The starting design was an 80-residue minibinder that laid two helices across the strands and loops of its target, a glycopeptide from Polyporales fungi.

Target sequence: MAFMLTAVDADMHTVSFTNNCGYGTPNLVAESGTLLSDGAPLTMNGPLIGAVAFLQTGNCGNDGEDCTTVNITLENGENSFTVNPPYGSSISVKFYNGCDGLGVDCGVSGCSGPQPLGVSSFANCTAPNVDLEITFCD

Starting binder: QKEELEEELEKLKKNFRIYKKQFKRFQKRFKKKLKKSGKKKGKGGKKILKYVIKQIKQFKKNLKKFKKAIKELEEKLEQQ

The predicted pose of the binder on its target:
């Protein structure tokens, strides 16, 4: 019995940011209100439940109030996000390391992209250990 | 094809359930925050309340979209 288990279901997730706007600072805020990232990739060892991502410009509340926000839950088997108004500068949110390319693109006219059923601002992924890439001004 | 529609409906119902969870989490997060800002009774309180009202309207609009999509698929299945 030299080899028994290959992958442990680690429930690991990375949220990464790309900011092409030339202004603002990406924020990722936990459900508790704790700042988890101000631009660096964040890797969770375990589920990321009820987090909020946004581009802080000085005009947003600490939980993204009055700014475009991404509500995020990354948990094996039930990963999801929703991009919430106000819409304006473009934002792209995509899964990777599982469900690659699935996500949304939002701008002043609302959201679009290759989606499962439902609303165009929402996406769901059932893959394990999936990651998320958020691009501001793409 | 009936099997494809059944799979599609199952996925849509799951997405609807997940979206409702997001709405409940939003309500919980901002109920606590509105209590704090309401006690201060300033511009901050009105700003947060206005934001929350707009977001609740958006959540309800999206819930209606999910319900409509589910109903349409159920009607298609009844015609099979």
């Amino acid at each position: 019995m030299a080899f028994m288990l290959t992958a442990v279901d680690a429930d690991m997730h990375t949220v990464s940011f790309t900011n092409n706007c030339g202004y603002g600072t990406p924020n990722l805020v936990a459900e508790s209100g704790t700042l988890l990232s101000d631009g660096a990739p964040l890797t969770m060892n375990g589920p990321l439940i009820g987090a909020v991502a946004f581009l802080q410009t000085g005009n947003c509340g600490n939980d993204g109030e009055d700014c475009t926000t991404v509500n995020i839950t990354l948990e094996n088997g039930e990963n999801s996000f929703t991009v919430n108004p106000p819409y304006g500068s473009s934002i792209s949110v995509k899964f990777y390391n599982g469900c690659d390319g699935l996500g949304v693109d939002c701008g002043v006219s609302g959201c679009s992209g290759p989606q499962p059923l439902g609303v165009s601002s929402f996406a769901n992924c059932t893959a394990p250990n999936v990651d998320l890439e958020i691009t501001f001004c793409d | 094809q009936k099997e494809e529609l059944e799979e599609e409906l199952e996925k849509l119902k799951k997405n609807f359930r997940i979206y409702k969870k997001q709405f409940k989490r939003f309500q919980k997060r901002f109920k606590k925050k509105l209590k704090k800002s309401g006690k201060k009774k300033g511009k901050g309180g009105k700003k947060i309340l206005k934001y929350v009202i707009k977001q609740i309207k958006q959540f309800k609009k999206n819930l209606k979209k999910f319900k409509k999509a589910i109903k349409e698929l159920e009607e298609k299945l009844e015609q099979q």

On helix 1, the binder's I18 and Y19 rested against target F122, and its Q22 hydrogen-bonded to target S80 and T82. Farther along, its R25, R29 and K33 met an acidic patch formed by target E31, D63 and E65. Helix 2 ran past the target's loops at D66, P85 and V119.

All structures and binding effects described here were predicted by computation, and none is an experimental result. Each trial made replacements in the current lead, the best binder up to that point, and was compared with it.

## Trial 1

R29E, K47Q, Q55M and F66I were made together. Binder R29 had hydrogen-bonded to the backbone of target A30 and G50 and paired with target D63. The binder's K47, Q55 and F66 had met target D66, P85 and the V119/F122 patch, respectively.

The variant ranked far lower and could not be placed reliably on the target. Reversing a charge beside acidic residues plausibly caused repulsion, though any of the replacements could have contributed.

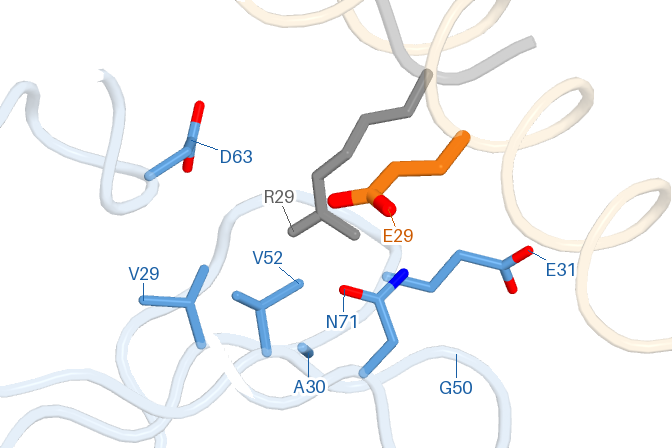
R29E near target A30, E31, G50 and D63, with the old side chain gray, the new one orange and target residues blue. Dashes in these pictures mark polar contacts in a single prediction; some don't hold up in repeat predictions, and the text doesn't count them.

## Trial 2

Y19V shortened a helix 1 side chain that lay against target T82 and F122. It underperformed badly in silico. Valine reached F122 but not T82, and binder R17 lost its salt bridge to target E78. A small, branched residue probably could not fill the space the ring had occupied.

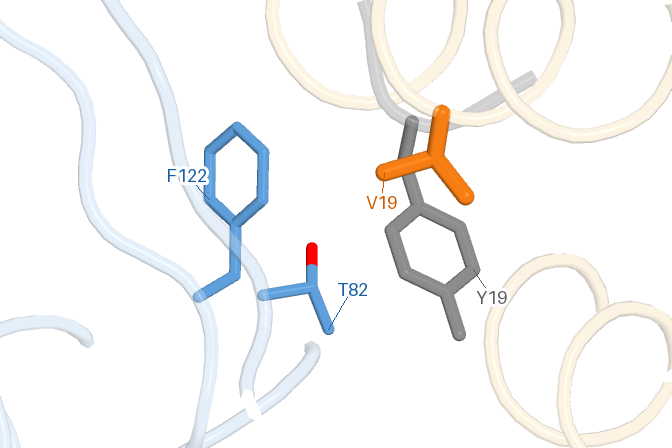
Y19V beside target T82 and F122.

## Trial 3

This trial combined I18S, F30E, Q55K and K65Y. Binder I18 had touched target E78 and F122, while the binder's F30 met target E65, Q55 bonded to the backbone of target P85, and K65 grazed target V119.

The design came out far behind in the prediction, with no dependable binding position. Losing nonpolar surface and placing an acid beside target E65 were both possible causes.

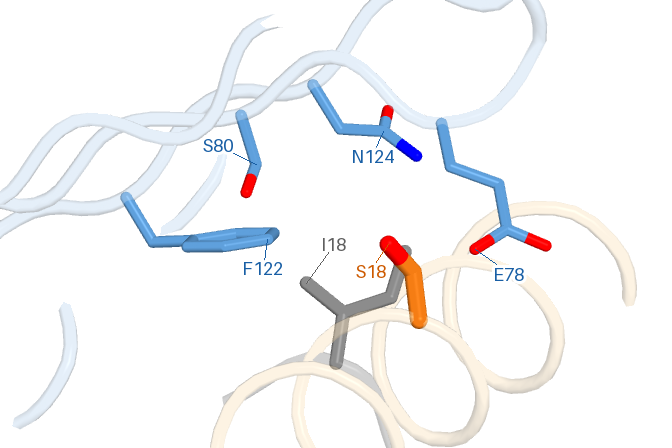
I18S with target E78, S80, F122 and N124.

## Trial 4

I18L moved the branch point of the helix 1 side chain touching target E78 and F122. It outperformed the starting design in silico and became the current lead.

Leucine kept those contacts and added target S80 and N124, while binder K14 gained a hydrogen bond to the backbone of target G77. The wider coverage probably helped, and leucine also generally suits a helix better than isoleucine does.

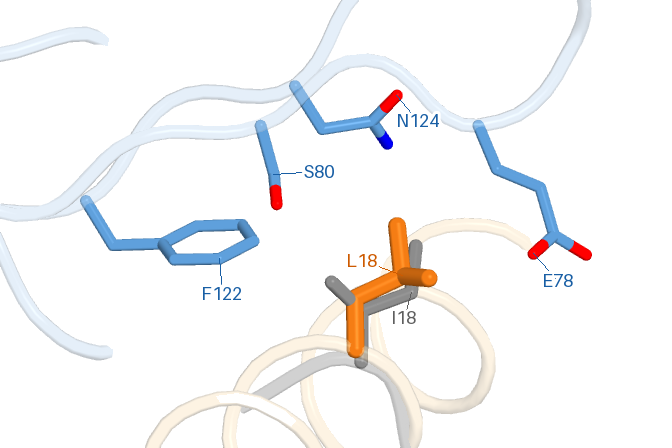
I18L with target E78, S80, F122 and N124.

## Trial 5

K54R altered a helix 2 residue that had no lasting contact with the target. The replacement was predicted to weaken binding. Arginine reached target P85 and other contacts appeared elsewhere, but binder F66 left target F122. That lost aromatic packing may have outweighed the gains.

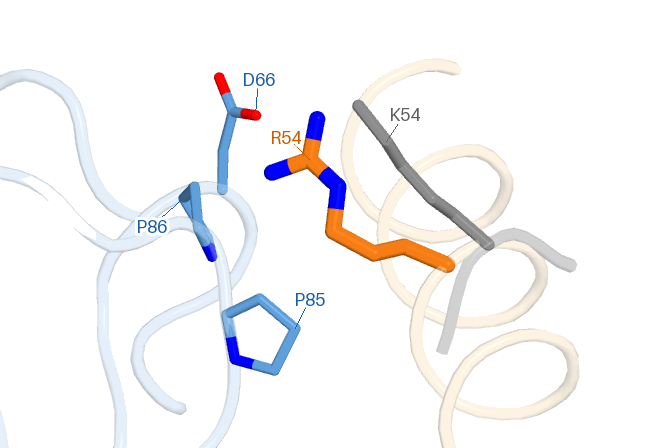
K54R near target D66, P85 and P86.

## Trial 6

Helix 1 received K14N, Q22H, R25T and K33N. In that order, the old residues had bonded to the backbone of target G77, hydrogen-bonded to target S80 and T82, leaned on target I49, and formed salt bridges with target D63 and E65.

The variant scored far below the current lead. Histidine made broad contact around target S80, but the binder shifted, losing contacts with target E78, and its N33 offered only neutral hydrogen bonds. Local packing apparently could not offset the wider disruption.

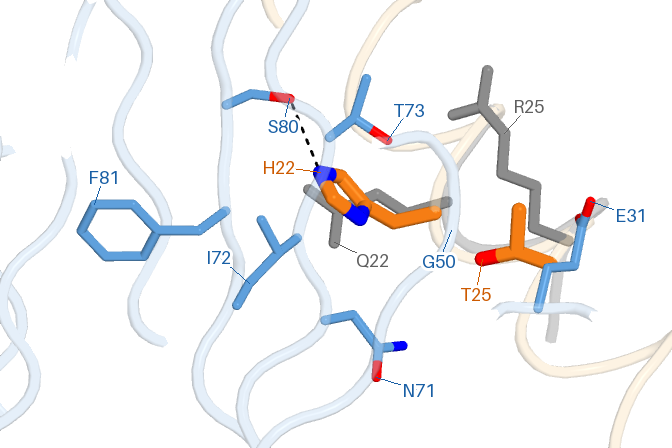
Q22H and R25T among target E31, G50, N71, I72, S80 and F81.

## Trial 7

Y19G, K33P, Y51W and F59P spanned both helices. Binder Y19 had covered target T82 and F122, binder K33 and Y51 had met the acidic loop around target E65, and binder F59 had brushed target N71.

This combination ranked far lower and yielded no trustworthy complex. Proline interrupts helical hydrogen bonding and glycine adds flexibility, so the helices probably suffered. Little could be learned about the tryptophan.

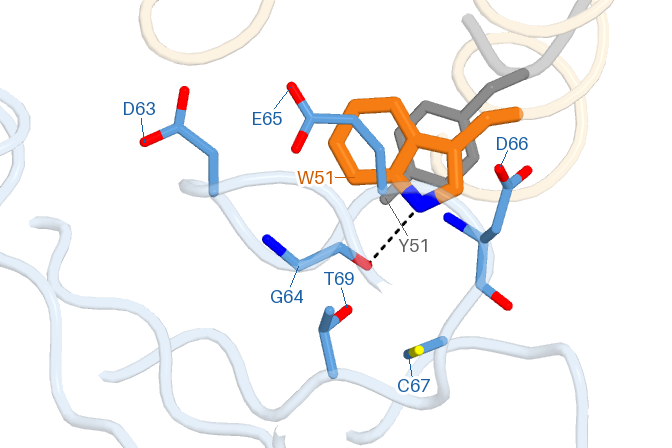
Y51W near target D63, E65, D66 and T69.

## Trial 8

The replacements were Q22T, N62E, F66I and E72D. Binder Q22 had hydrogen-bonded to target S80 and T82. On helix 2, N62 touched target V119, F66 touched target V119 and F122, and E72 had no regular partner.

The design came out behind in the prediction. The binder's T22 and E62 only skimmed the target, and its I66 and D72 made no stable contact. Shorter side chains at 22 and 66 likely loosened the interface.

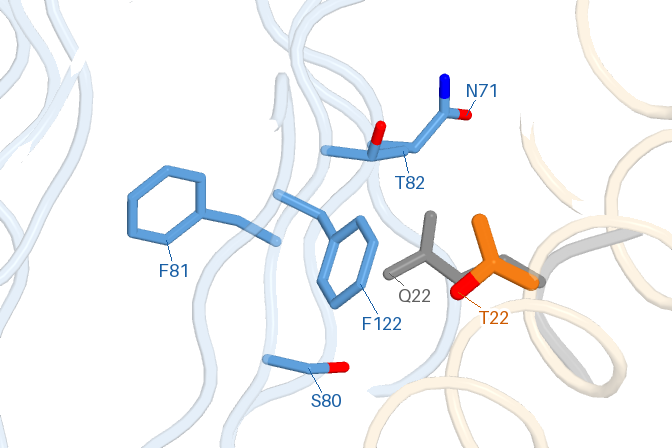
Q22T facing target N71, S80, T82 and F122.

## Trial 9

E8M replaced an acid early in helix 1 that had no persistent target contact in the current lead. The ranking was essentially unchanged, and the replacement was not kept. Methionine only grazed target L117, probably burying too little surface to matter.

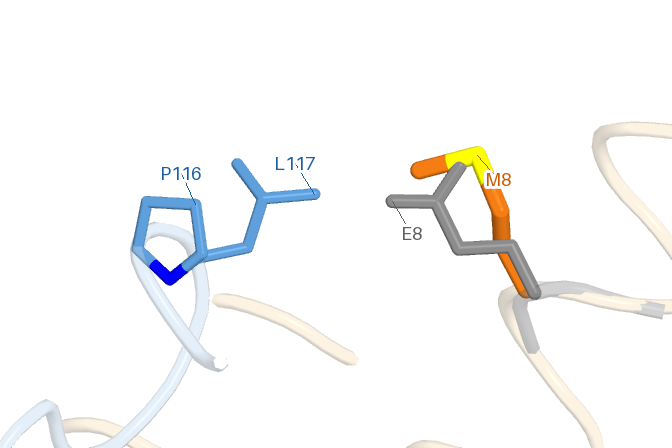
E8M near target P116 and L117.

## Trial 10

L12I reshaped a helix 1 residue in faint contact with target G118. It scored about level with the current lead, which stayed. Isoleucine settled against target L117, suggesting that this edge accepted either shape.

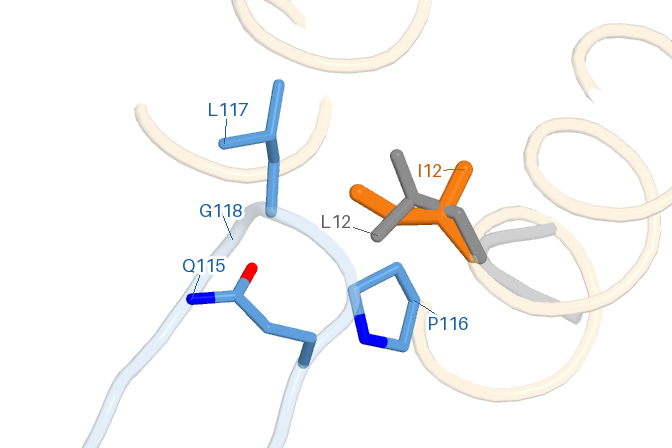
L12I beside target P116, L117 and G118.

## Trial 11

E8F, R29K, F59Y and F66K came next. Binder R29 had engaged target D63 and the backbone of target A30 and G50, and binder F66 had rested on target V119 and F122. The binder's E8 and F59 made little or no contact.

The variant underperformed heavily in silico, and its placement was uncertain. Lysine preserves arginine's charge but lacks its spread of hydrogen-bond donors, and at 66 it would bring charge to a nonpolar patch. Either could have been costly.

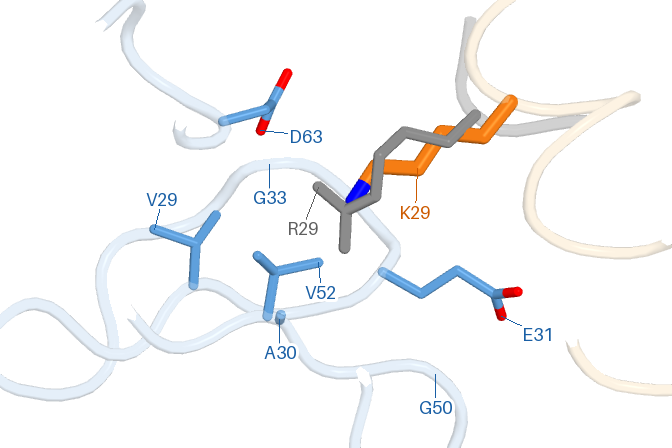
R29K, laid onto the earlier design's pose, near target A30, E31, G50 and D63.

## Trial 12

Q22L, F30Y, K32R and Q58F were introduced together. Binder Q22 had hydrogen-bonded to target S80 and T82, binder F30 and Q58 had touched target E65 and P85 respectively, and binder K32 had no consistent partner.

The variant ranked higher and became the current lead, carrying all these replacements forward with I18L. Leucine nestled against target I72, S80, F81, T82 and F122. Tyrosine added a hydrogen bond to target E65, phenylalanine covered target N84 and P85, and arginine stayed free. Better packing and the new bond were plausible reasons, but no replacement was tested alone.

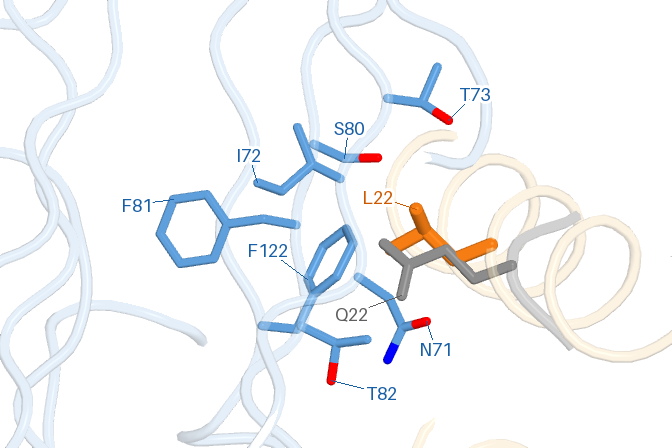
Q22L among target I72, S80, F81, T82 and F122.

## Trial 13

This trial made N15D, Y19F, L22I and F58N. The binder's N15, Y19 and L22 had surrounded target F122, and its F58 had lain on target N84 and P85.

The prediction was about even, so the current lead stood. Aspartate preserved a hydrogen bond to target N124, phenylalanine still touched target T82 and F122, isoleucine remained well packed, and asparagine retained target P85. At binder position 19, the ring seemed to matter more than the hydroxyl.

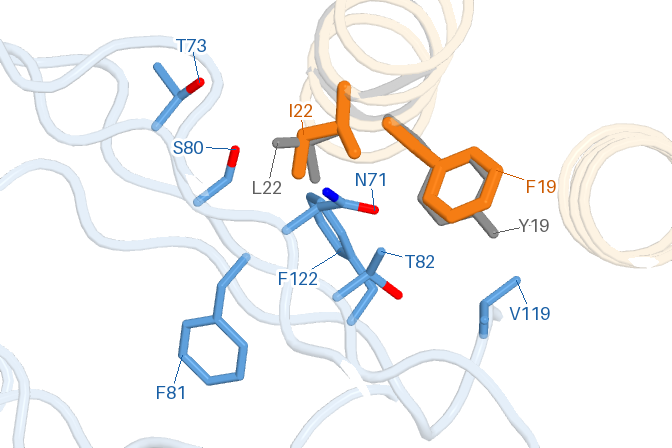
L22I and Y19F with target N71, S80, F81, T82 and F122.

## Trial 14

R17K, L18M, Q55M and F58I were combined. Binder R17 had brushed target E78, binder L18 had spanned target E78, S80, F122 and N124, and binder Q55 and F58 had engaged target N84 and P85.

The variant ranked alongside the current lead and was set aside. Binder M18 kept most of leucine's contacts. The hydrogen bonds from binder position 55 vanished, while binder R32 gained one to the backbone of target S32, so losses and gains may have balanced.

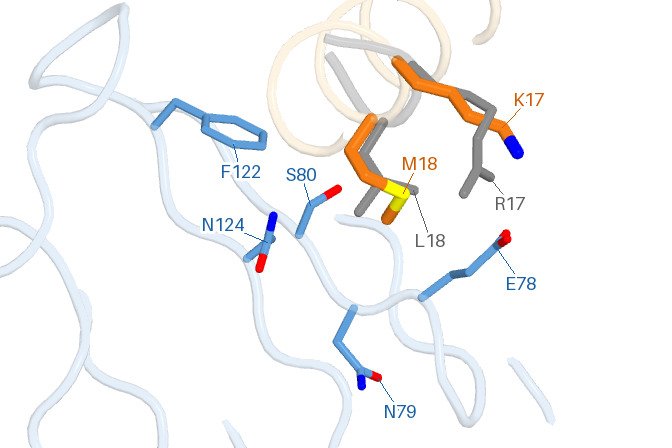
L18M and R17K near target E78, S80, F122 and N124.

## Trial 15

E8Q removed the charge from a helix 1 residue lacking a steady partner. Predicted binding hardly changed, and glutamate was retained. Glutamine likewise stayed clear of the target, which probably explained the indifference.

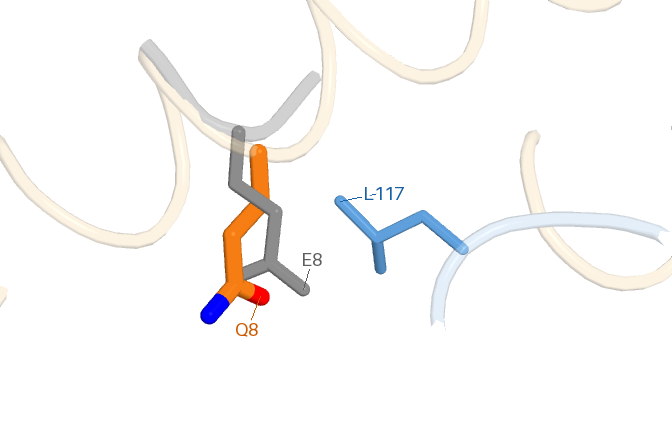
E8Q near target L117.

## Trial 16

The set was Y19N, L22D, R29I and A69D. Binder Y19 and L22 had covered target T82 and F122, binder R29 had held target D63 and nearby backbone, and binder A69 had touched target L117.

The design scored below the current lead. Binder N19 lost target T82, binder D22 made only glancing contact, and binder I29 kept just target E31. A new bond from binder D69 to the backbone of target G118 apparently could not repay those losses.

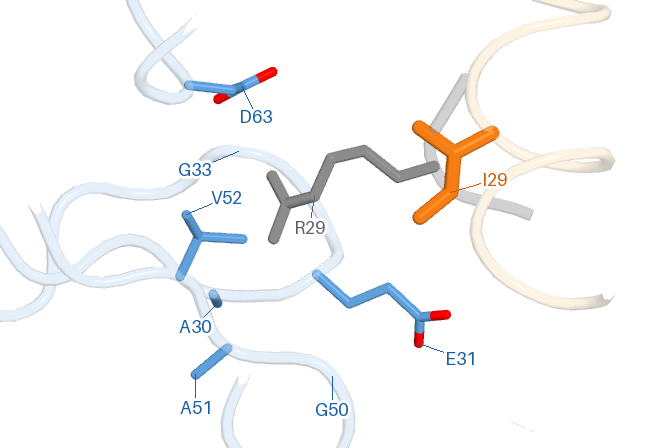
R29I with target A30, E31, G50, V52 and D63.

## Trial 17

K28R changed a helix 1 residue that only just reached target E31. It came out neither ahead nor behind in the prediction and was not adopted. Arginine formed a salt bridge with E31, but such pairs compete with water, which may explain the lack of benefit.

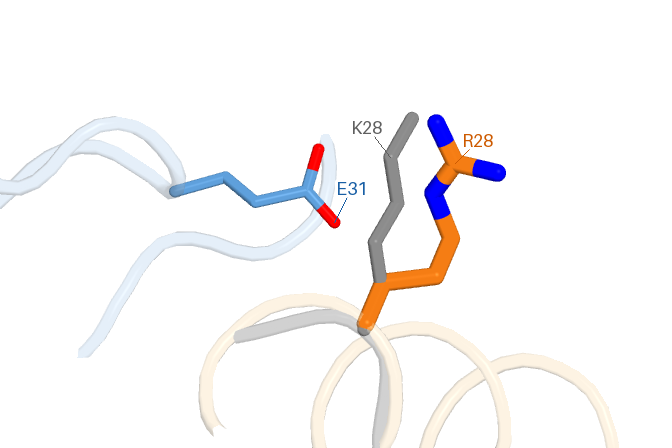
K28R beside target E31.

## Trial 18

A69K put a long, charged side chain where a helix 2 alanine had met target L117. The variant performed much like the current lead in silico, so alanine stayed. Lysine merely brushed target G118, while binder K11 picked up target L117, perhaps compensating.

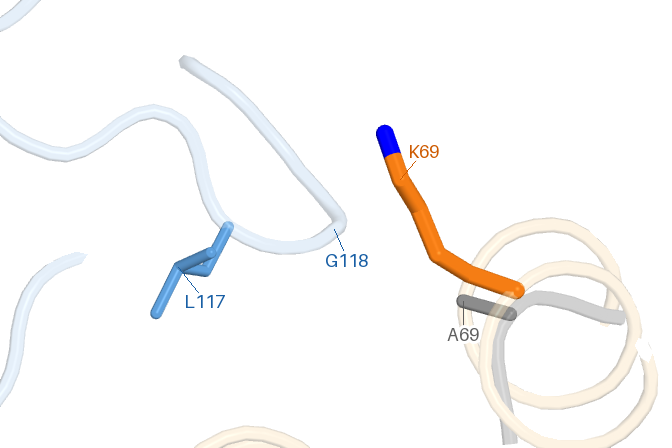
A69K near target L117 and G118.

## Trial 19

K14R, L18I, K28R and F58N were tried together. Binder K14 had bonded to the backbone of target G77, and binder L18 had covered target E78, S80, F122 and N124. The binder's K28 grazed target E31, and its F58 lay on target N84 and P85.

The ranking was about the same, leaving the current lead in place. The G77 bond disappeared, and isoleucine missed target S80, although it now reached target N124, unlike in the starting design. The contacts did not explain why the losses cost so little.

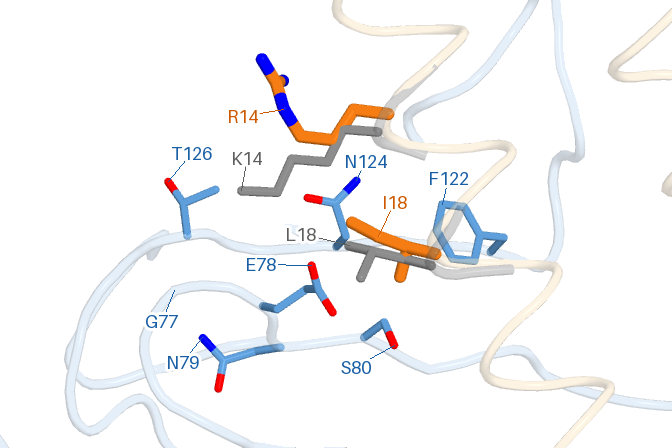
L18I and K14R among target G77, E78, S80, F122 and N124.

## The best design and what the target favors

The best design came from trial 12. It carried I18L, Q22L, F30Y, K32R and Q58F, ranked higher than the start, and had a confidently predicted interface.

Final binder: QKEELEEELEKLKKNFRLYKKLFKRFQKRYKRKLKKSGKKKGKGGKKILKYVIKQIKFFKKNLKKFKKAIKELEEKLEQQ

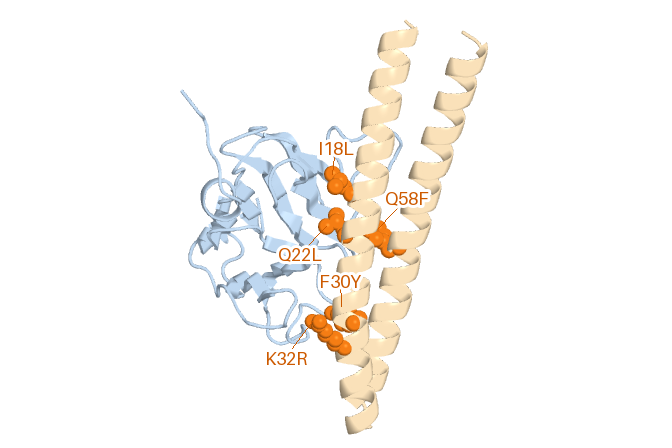
The whole final complex, with the target pale blue, the binder pale orange and side chains that differ from the start as orange spheres.

The predictions favored nonpolar coverage of the target strands around S80, T82 and F122, supplied by binder positions 18, 19 and 22. Leucine at 18 was the only replacement to help on its own, although methionine and isoleucine were tolerated in later combinations. Position 19 did best with an aromatic ring, and the top designs had leucine or isoleucine at 22.

At the target's acidic patch, the favored designs kept binder R29 for its backbone hydrogen bonds and salt bridge, with K33 and Y30 alongside. On helix 2 they kept F66 against target V119 and F122. These preferences were less certain, because those positions changed only in combinations.

Binder positions 8, 12, 28, 58 and 69 tolerated some variation, and an extra contact at the rim did not by itself improve predicted binding. The predictions argued against shrinking position 19 and, more tentatively, against small polar residues at 18 or 22, acids facing the acidic patch, replacing R29 or F66, and proline or glycine within the helices.